# Fitting a minibinder to a bacterial globin

This site on a bacterial globin domain-containing protein mixes oily and aromatic side chains with charged ones. A binder has to cover that surface without leaving polar groups stripped of water and unpartnered. Every effect on binding described here is estimated from modeled structures, and none has been tested experimentally.

Target sequence: MSNQAECDLALFQASLQRATGDPAFYDLFYQRFIESSPNIARVFQNRDMVQLKKKLAITLEMVADTAEGKPGLMMYLEMLGKIHQRLEIKGAYFNGWRDALLETVAETDPDLDEATRQAWRQVIDDVTTRMLQG

Starting 77-residue minibinder: PEEFYSLFFPFGVPYSLSIYRSFYEYLEKHGKKYSRESRLVAVDRFFRMLAADSSDDDAGRIEEIKRELLELVDRQQ

Predicted complex (target, then binder):
């Protein structure tokens, strides 16, 4: 792991802990994600927010585990990618998801600076690239 | 089509039979190119997401699904 990759991981991990420590984090994320597209808003219209927040927390744990290099996640990511391809799910929804996440971090991490924002982008892009290529 | 979006965003694991079948088929067809550890991690992640999407009434069915996936991994060695 290069010095930059170690720095990005450390910045991401600290920021994730600060952002998700804010009790509003999950509500703000879904508000922004739902606002990103009428199609997303329609899909989530009647969904159980408790379940959705649990799903996001599990997803962020997976992202962190992948960034840390924990073994075994490549099969899961590649499987998700194949399912997305078979169902023709648009990559644009991933951009909306990513943008909503980064905006939420900006509102919930009081120490966010440009280096930390870039660390988030790098971590998320690495995970989504592995999934979408897969 | 809107139901499919809710199953996958954000990185959602499906709670529908068709998505469980897709995971099972992927593991069956492609699983042996991954280590046993990777297959077990994938089963765990799928199970955790499925449980998060499910009610307490579904707990028995979810455990059955986990058992079926683990049996497949065992058959693949």

Each step makes replacements in the parent sequence, meaning the best design so far, and is compared with it. Residues belong to the binder unless identified as the target's.

## Step 1

Problem: Would F11L be considered an affinity-maturing change?

Solution: No, predicted affinity stays flat, and the parent sequence stands. Loop residue F11 rests against target T59, M62, F94 and W97. In a shifted pose, leucine meets target F33, F44 and W97, perhaps exchanging one hydrophobic fit for another.

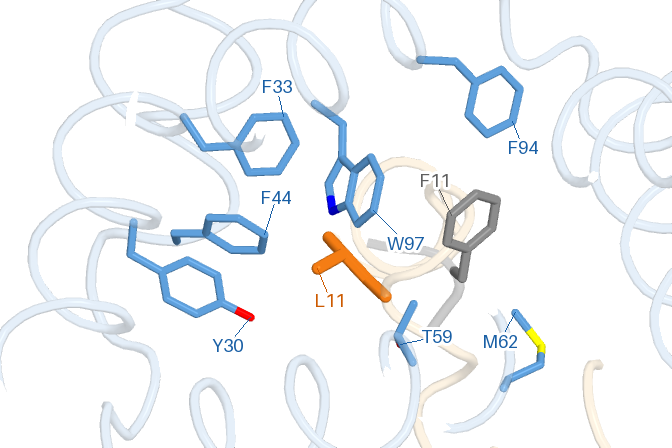
F11L near target F33, F44 and W97, with the old side chain gray, the new one orange and target residues blue. Each close-up shows one of several predicted models, with close polar atoms joined by dashes; some don't hold up in repeat predictions, and the text doesn't count them.

## Step 2

Problem: Is there any binding benefit from V13F+P14F+Y26F?

Solution: Yes, a predicted benefit, and all three carry forward. Loop positions 13 and 14 previously make little contact. Now F13 meets target L80 and forms a backbone hydrogen bond with target K55, while F14 lies against target V43, F44, R47, L52 and K55. In helix 2, F26 keeps tyrosine's contacts and adds target E78. Added nonpolar burial plausibly helps, but no replacement can be credited alone.

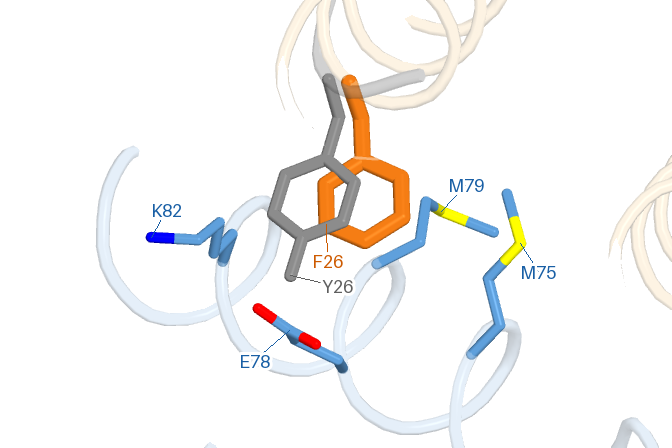
Y26F beside target M75, E78, M79 and K82.

## Step 3

Problem: Should Y34L go into the affinity-maturation round?

Solution: No; it seems to undermine modeled binding severely. Loop residue Y34 covers target M74 and M75 and hydrogen-bonds to target E78. Leucine reaches target P71 and M75 but has no hydroxyl for that bond. The pose also shifts, costing F14 several partners.

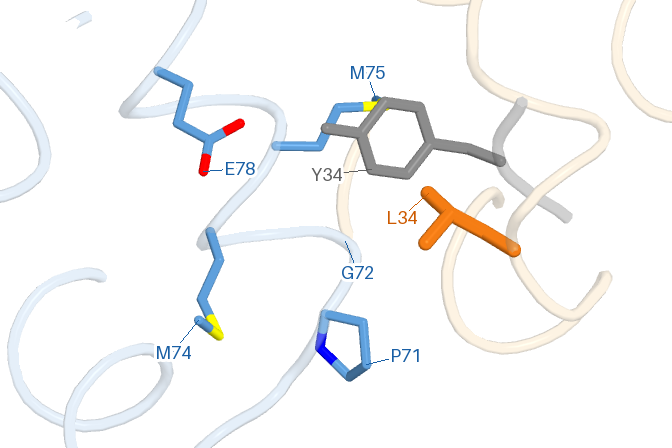
Y34L beside target P71, M74, M75 and E78.

## Step 4

Problem: What's the likely effect of P10K+F11D+R45K?

Solution: A large loss in binding is predicted, so the set is dropped. P10 and F11 occupy a hydrophobic pocket around target W97. Their charged replacements leave it as the pose shifts: D11 pairs with target K55, and K10 sits near the like charge of target R47. In helix 3, K45 preserves a salt bridge to target D65. Losing the pocket contacts is a plausible cause, though not isolated.

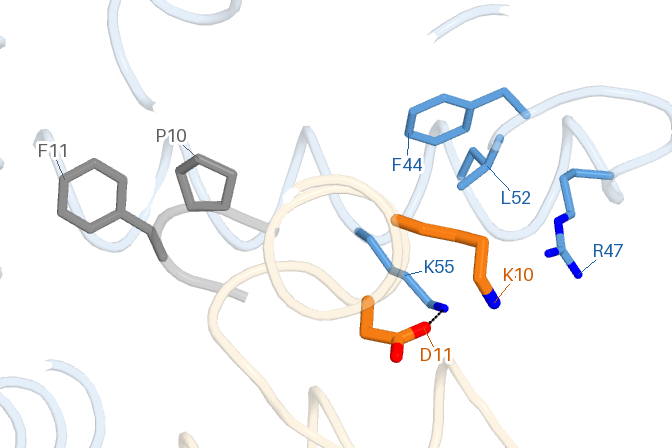
P10K+F11D near target F44, R47 and K55, with the old binder overlaid on the new pose.

## Step 5

Problem: Does F11S+G31A+E37D strengthen binding to the target?

Solution: No, computed binding gets much weaker, and the parent sequence stands. Small, polar S11 touches only target F33, giving up target T59, M62, W97, V127, T128 and M131. Helical positions 31 and 37 lose only glancing contacts, so suspicion falls on F11S, without proof.

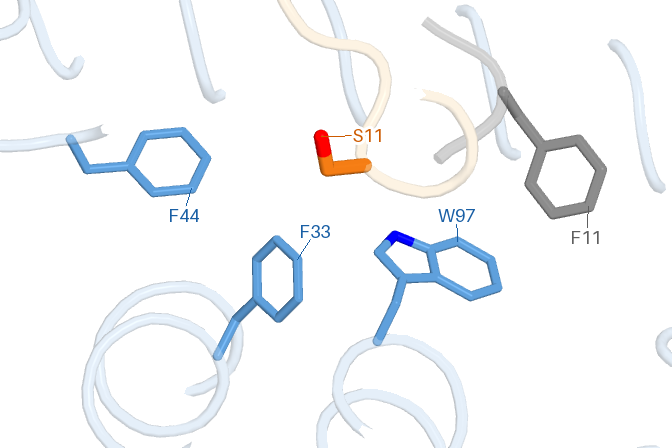
F11S near target F33, F44 and W97, with the old binder overlaid on the new pose.

## Step 6

Problem: Is R45W tolerated without loss of affinity?

Solution: Yes, and predicted affinity even improves, so W45 is kept. Arginine in helix 3 pairs with target D65 and leans on target L73 and Y76. Tryptophan gives up the salt bridge, keeps the packing and adds target I58, E61 and M62. Its broad ring probably buries enough surface to outweigh the lost charge pair.

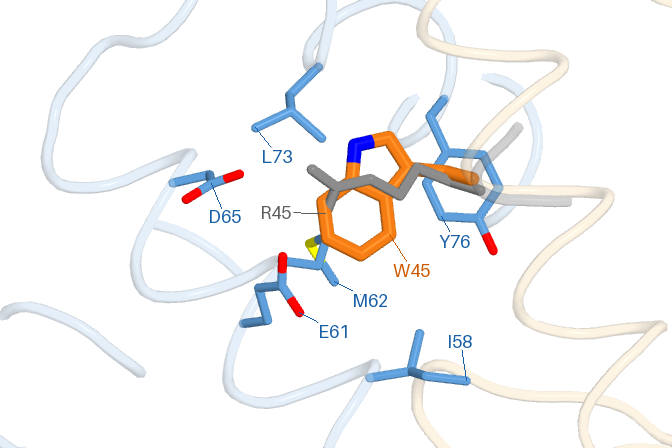
R45W among target I58, E61, M62, D65, L73 and Y76.

## Step 7

Problem: With W45 in place, would Y34L count as affinity-maturing?

Solution: No, it sharply erodes predicted affinity, and Y34 stays. Leucine retains target M75 but loses target M74 and the hydrogen bond to target E78, while F8 also sheds contacts. The repeated result suggests that tyrosine's ring, hydroxyl or both matter here.

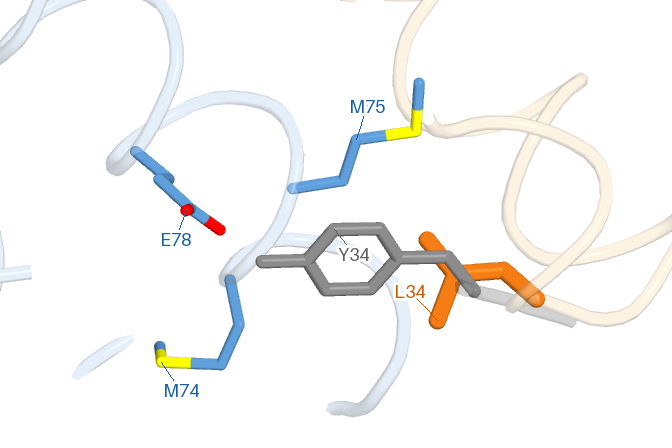
Y34L beside target M74, M75 and E78.

## Step 8

Problem: Does L7S+K33E+F46H bring any binding benefit?

Solution: None. It is a major predicted liability and is discarded. K33E in helix 2 removes a salt bridge with target E78 by reversing the charge. Positions 7 and 46 only graze the target before and after, although more polar side chains could disturb the binder's own packing. These effects cannot be separated.

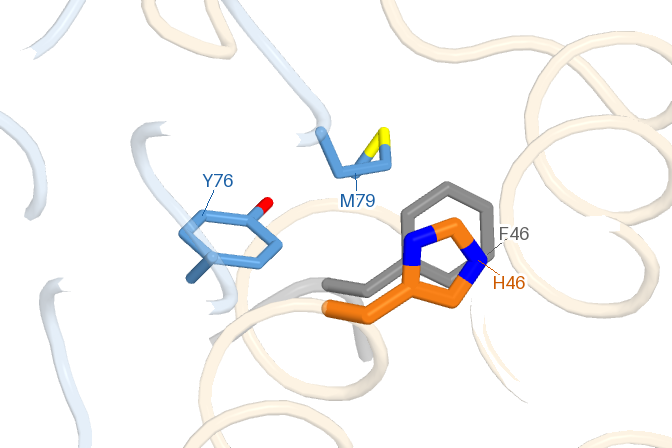
F46H near target Y76 and M79.

## Step 9

Problem: Should A52V go into the affinity-maturation round?

Solution: Yes; it seems to boost modeled binding and joins the parent sequence. Alanine in helix 3 only brushes target Q51, K54, K55 and I58. The larger valine settles against the first three, probably using the nonpolar stretches of their side chains. Elsewhere, E3 gains a salt bridge to target R86.

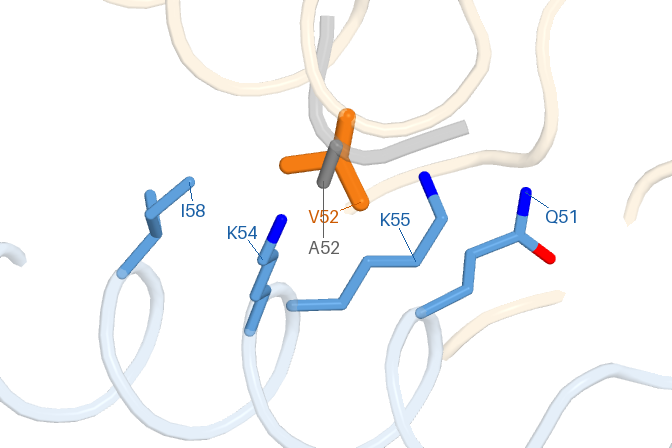
A52V beside target Q51, K54, K55 and I58.

## Step 10

Problem: What's the likely effect of F11L in the current parent sequence?

Solution: No real change in binding is expected, and F11 stays. Leucine keeps target T59, F94, W97, V127 and M131, while losing target M62 and T128 and a backbone hydrogen bond to target H84. It apparently fills enough of the pocket without an aromatic ring.

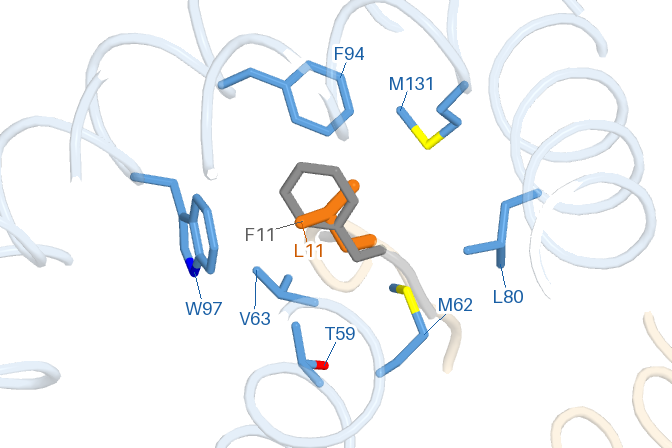
F11L among target T59, M62, F94, W97 and M131.

## Step 11

Problem: Does S6R strengthen binding?

Solution: No, predicted binding gets far weaker, so S6 stays. This helix 1 serine has a backbone hydrogen bond with target R47, whereas arginine finds no lasting partner. E3 and F4 also lose contacts, suggesting that the bulky cation unsettles the helix's placement.

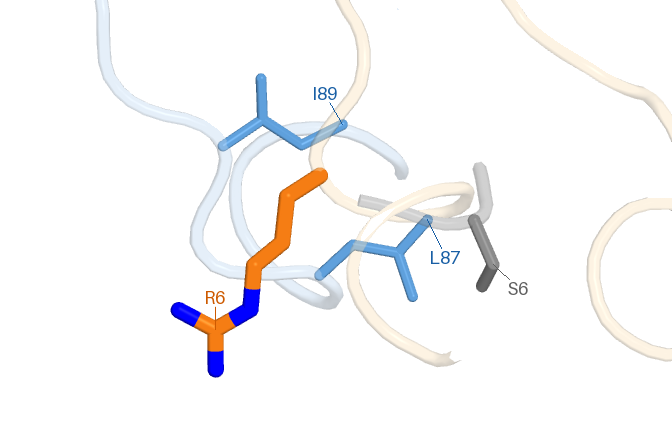
S6R near target L87 and I89, with the old binder overlaid on the new pose.

## Step 12

Problem: Is F46G tolerated without loss of affinity?

Solution: No, much of the predicted affinity is lost, and F46 stays. Phenylalanine only skims target Y76 and M79, and glycine still skims the former, so direct contacts do not explain the drop. Glycine may destabilize helix 3 or the binder's core.

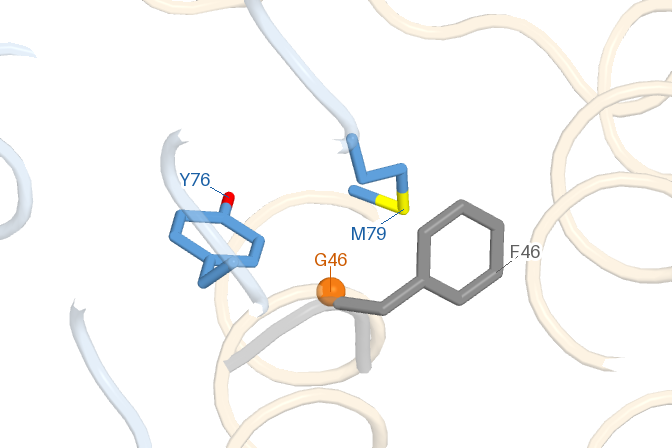
F46G near target Y76 and M79.

## Step 13

Problem: Would Y5N+S6E+F14W mature affinity?

Solution: No, it greatly erodes computed affinity and is dropped. Y5 in helix 1 hydrogen-bonds to target N39 and lies against target R42 and V43, while asparagine merely grazes target L87. E6 loses the backbone bond to target R47, and W14 keeps that arginine but loses target F44, L52 and K55. Any of these losses could contribute.

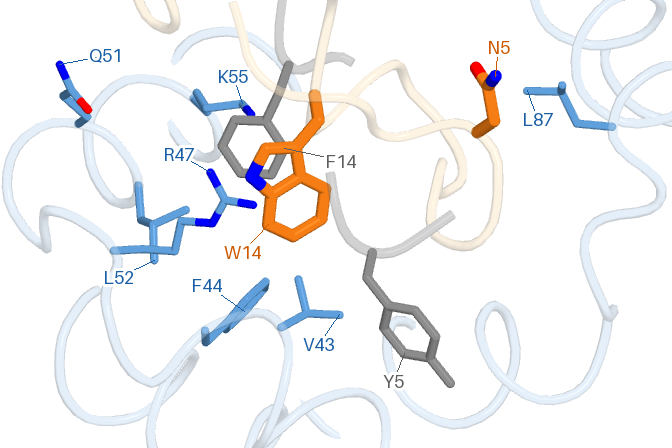
Y5N+F14W with target V43, F44, R47, L52, K55 and L87.

## Step 14

Problem: Is there any binding benefit from S22R?

Solution: None. It is a predicted liability, so S22 stays. Serine in helix 2 hydrogen-bonds to target R86. Arginine still touches that residue but probably repels it, and S18 loses its hydrogen bonds to the same partner.

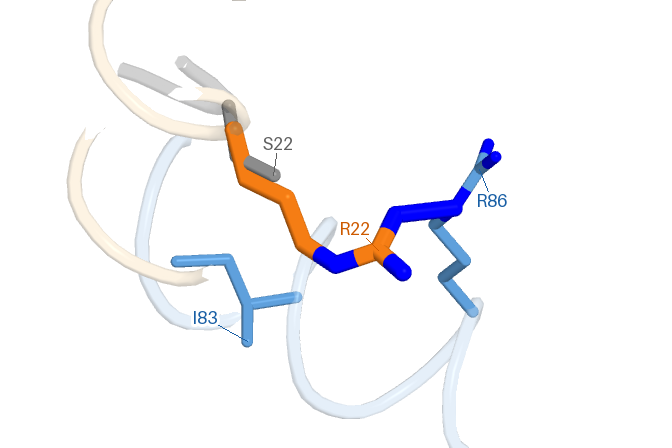
S22R beside target I83 and R86.

## Step 15

Problem: Should E2L go into the affinity-maturation round?

Solution: No; it seems to undermine modeled binding. E2 in helix 1 forms a salt bridge with target R42, while uncharged leucine makes no stable contact. E3 and F4 lose partners too, so the bridge may help position the helix.

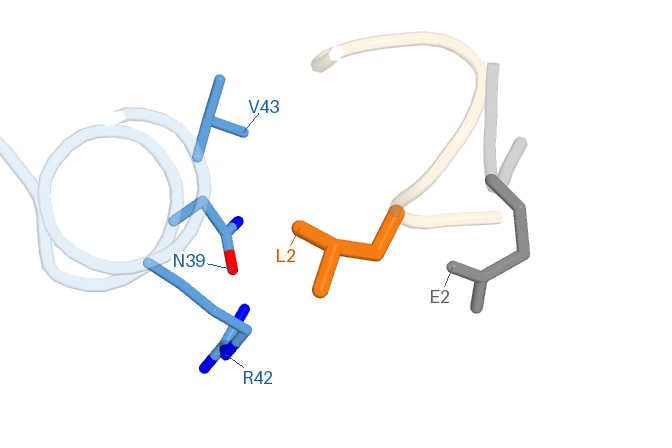
E2L near target N39, R42 and V43, with the old binder overlaid on the new pose.

## Step 16

Problem: What's the likely effect of F11V?

Solution: A large loss in binding is expected, and F11 stays. Valine gives up the pocket around target W97 and only brushes target Y30, F33, F44 and K55. Since leucine is tolerated, valine's shorter reach or its branching near the backbone may be responsible.

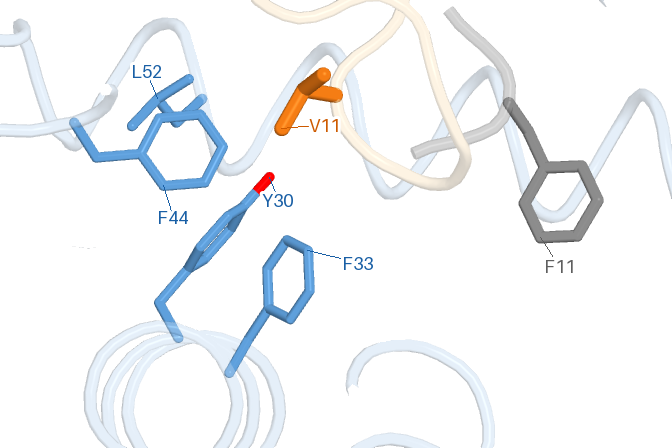
F11V near target Y30, F33 and F44, with the old binder overlaid on the new pose.

## Step 17

Problem: Does P10R+F26W+R48A strengthen binding?

Solution: No, predicted binding gets much weaker, and the parent sequence stands. The pose shifts, and R10 loses proline's contacts with target F33, F94 and W97. W26 keeps target M75 and M79 but loses target E78 and K82, while A48 in helix 3 cannot form arginine's salt bridge to target E61. Lost packing and lost charge pairing may both matter.

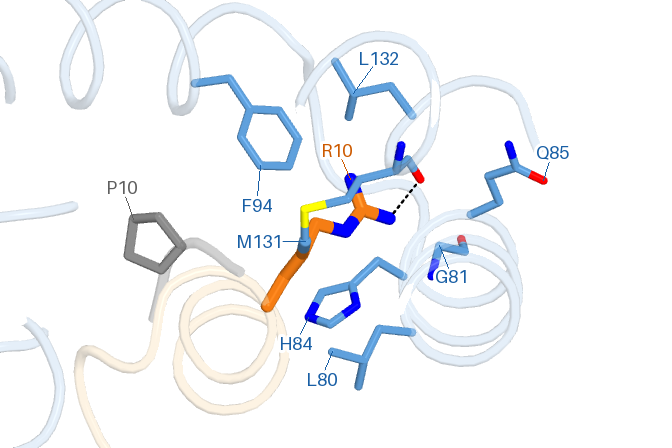
P10R near target L80, H84, F94 and M131, with the old binder overlaid on the new pose.

## What this target wants

The best design carries V13F+P14F+Y26F+R45W+A52V. Its interface is modeled with confidence, and it is predicted to bind far better than the start.

Final sequence: PEEFYSLFFPFGFFYSLSIYRSFYEFLEKHGKKYSRESRLVAVDWFFRMLAVDSSDDDAGRIEEIKRELLELVDRQQ

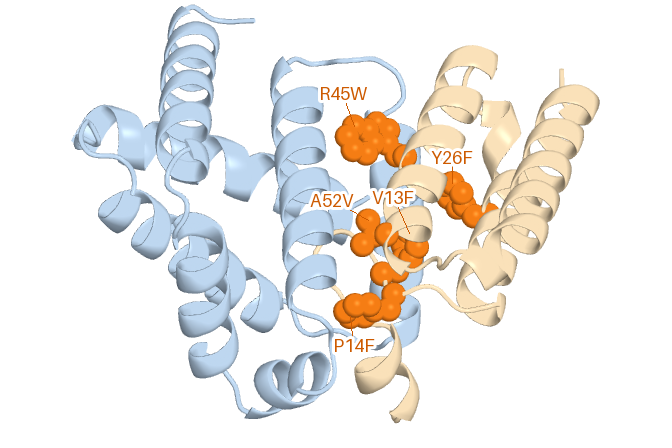
The final complex, with the target pale blue, the binder pale orange and side chains that differ from the start as orange spheres.

The predictions favor a hydrophobic loop, with P10 and either phenylalanine or leucine at position 11 in the pocket around target W97. F13, F14 and F26 are favored as a group. Helix 3 benefits from a broad aromatic ring at 45 and valine at 52, while Y34 supplies both packing and a hydrogen bond to target E78.

Around these contacts, the models favor complementary polar partners: E2 for target R42, S6 for target R47 and S22 for target R86. They disfavor valine at 11, leucine at 2 or 34, arginine at 6 or 22, and glycine at 46. Charged or small polar residues at 10 and 11 also look best avoided, although that evidence comes only from combined replacements.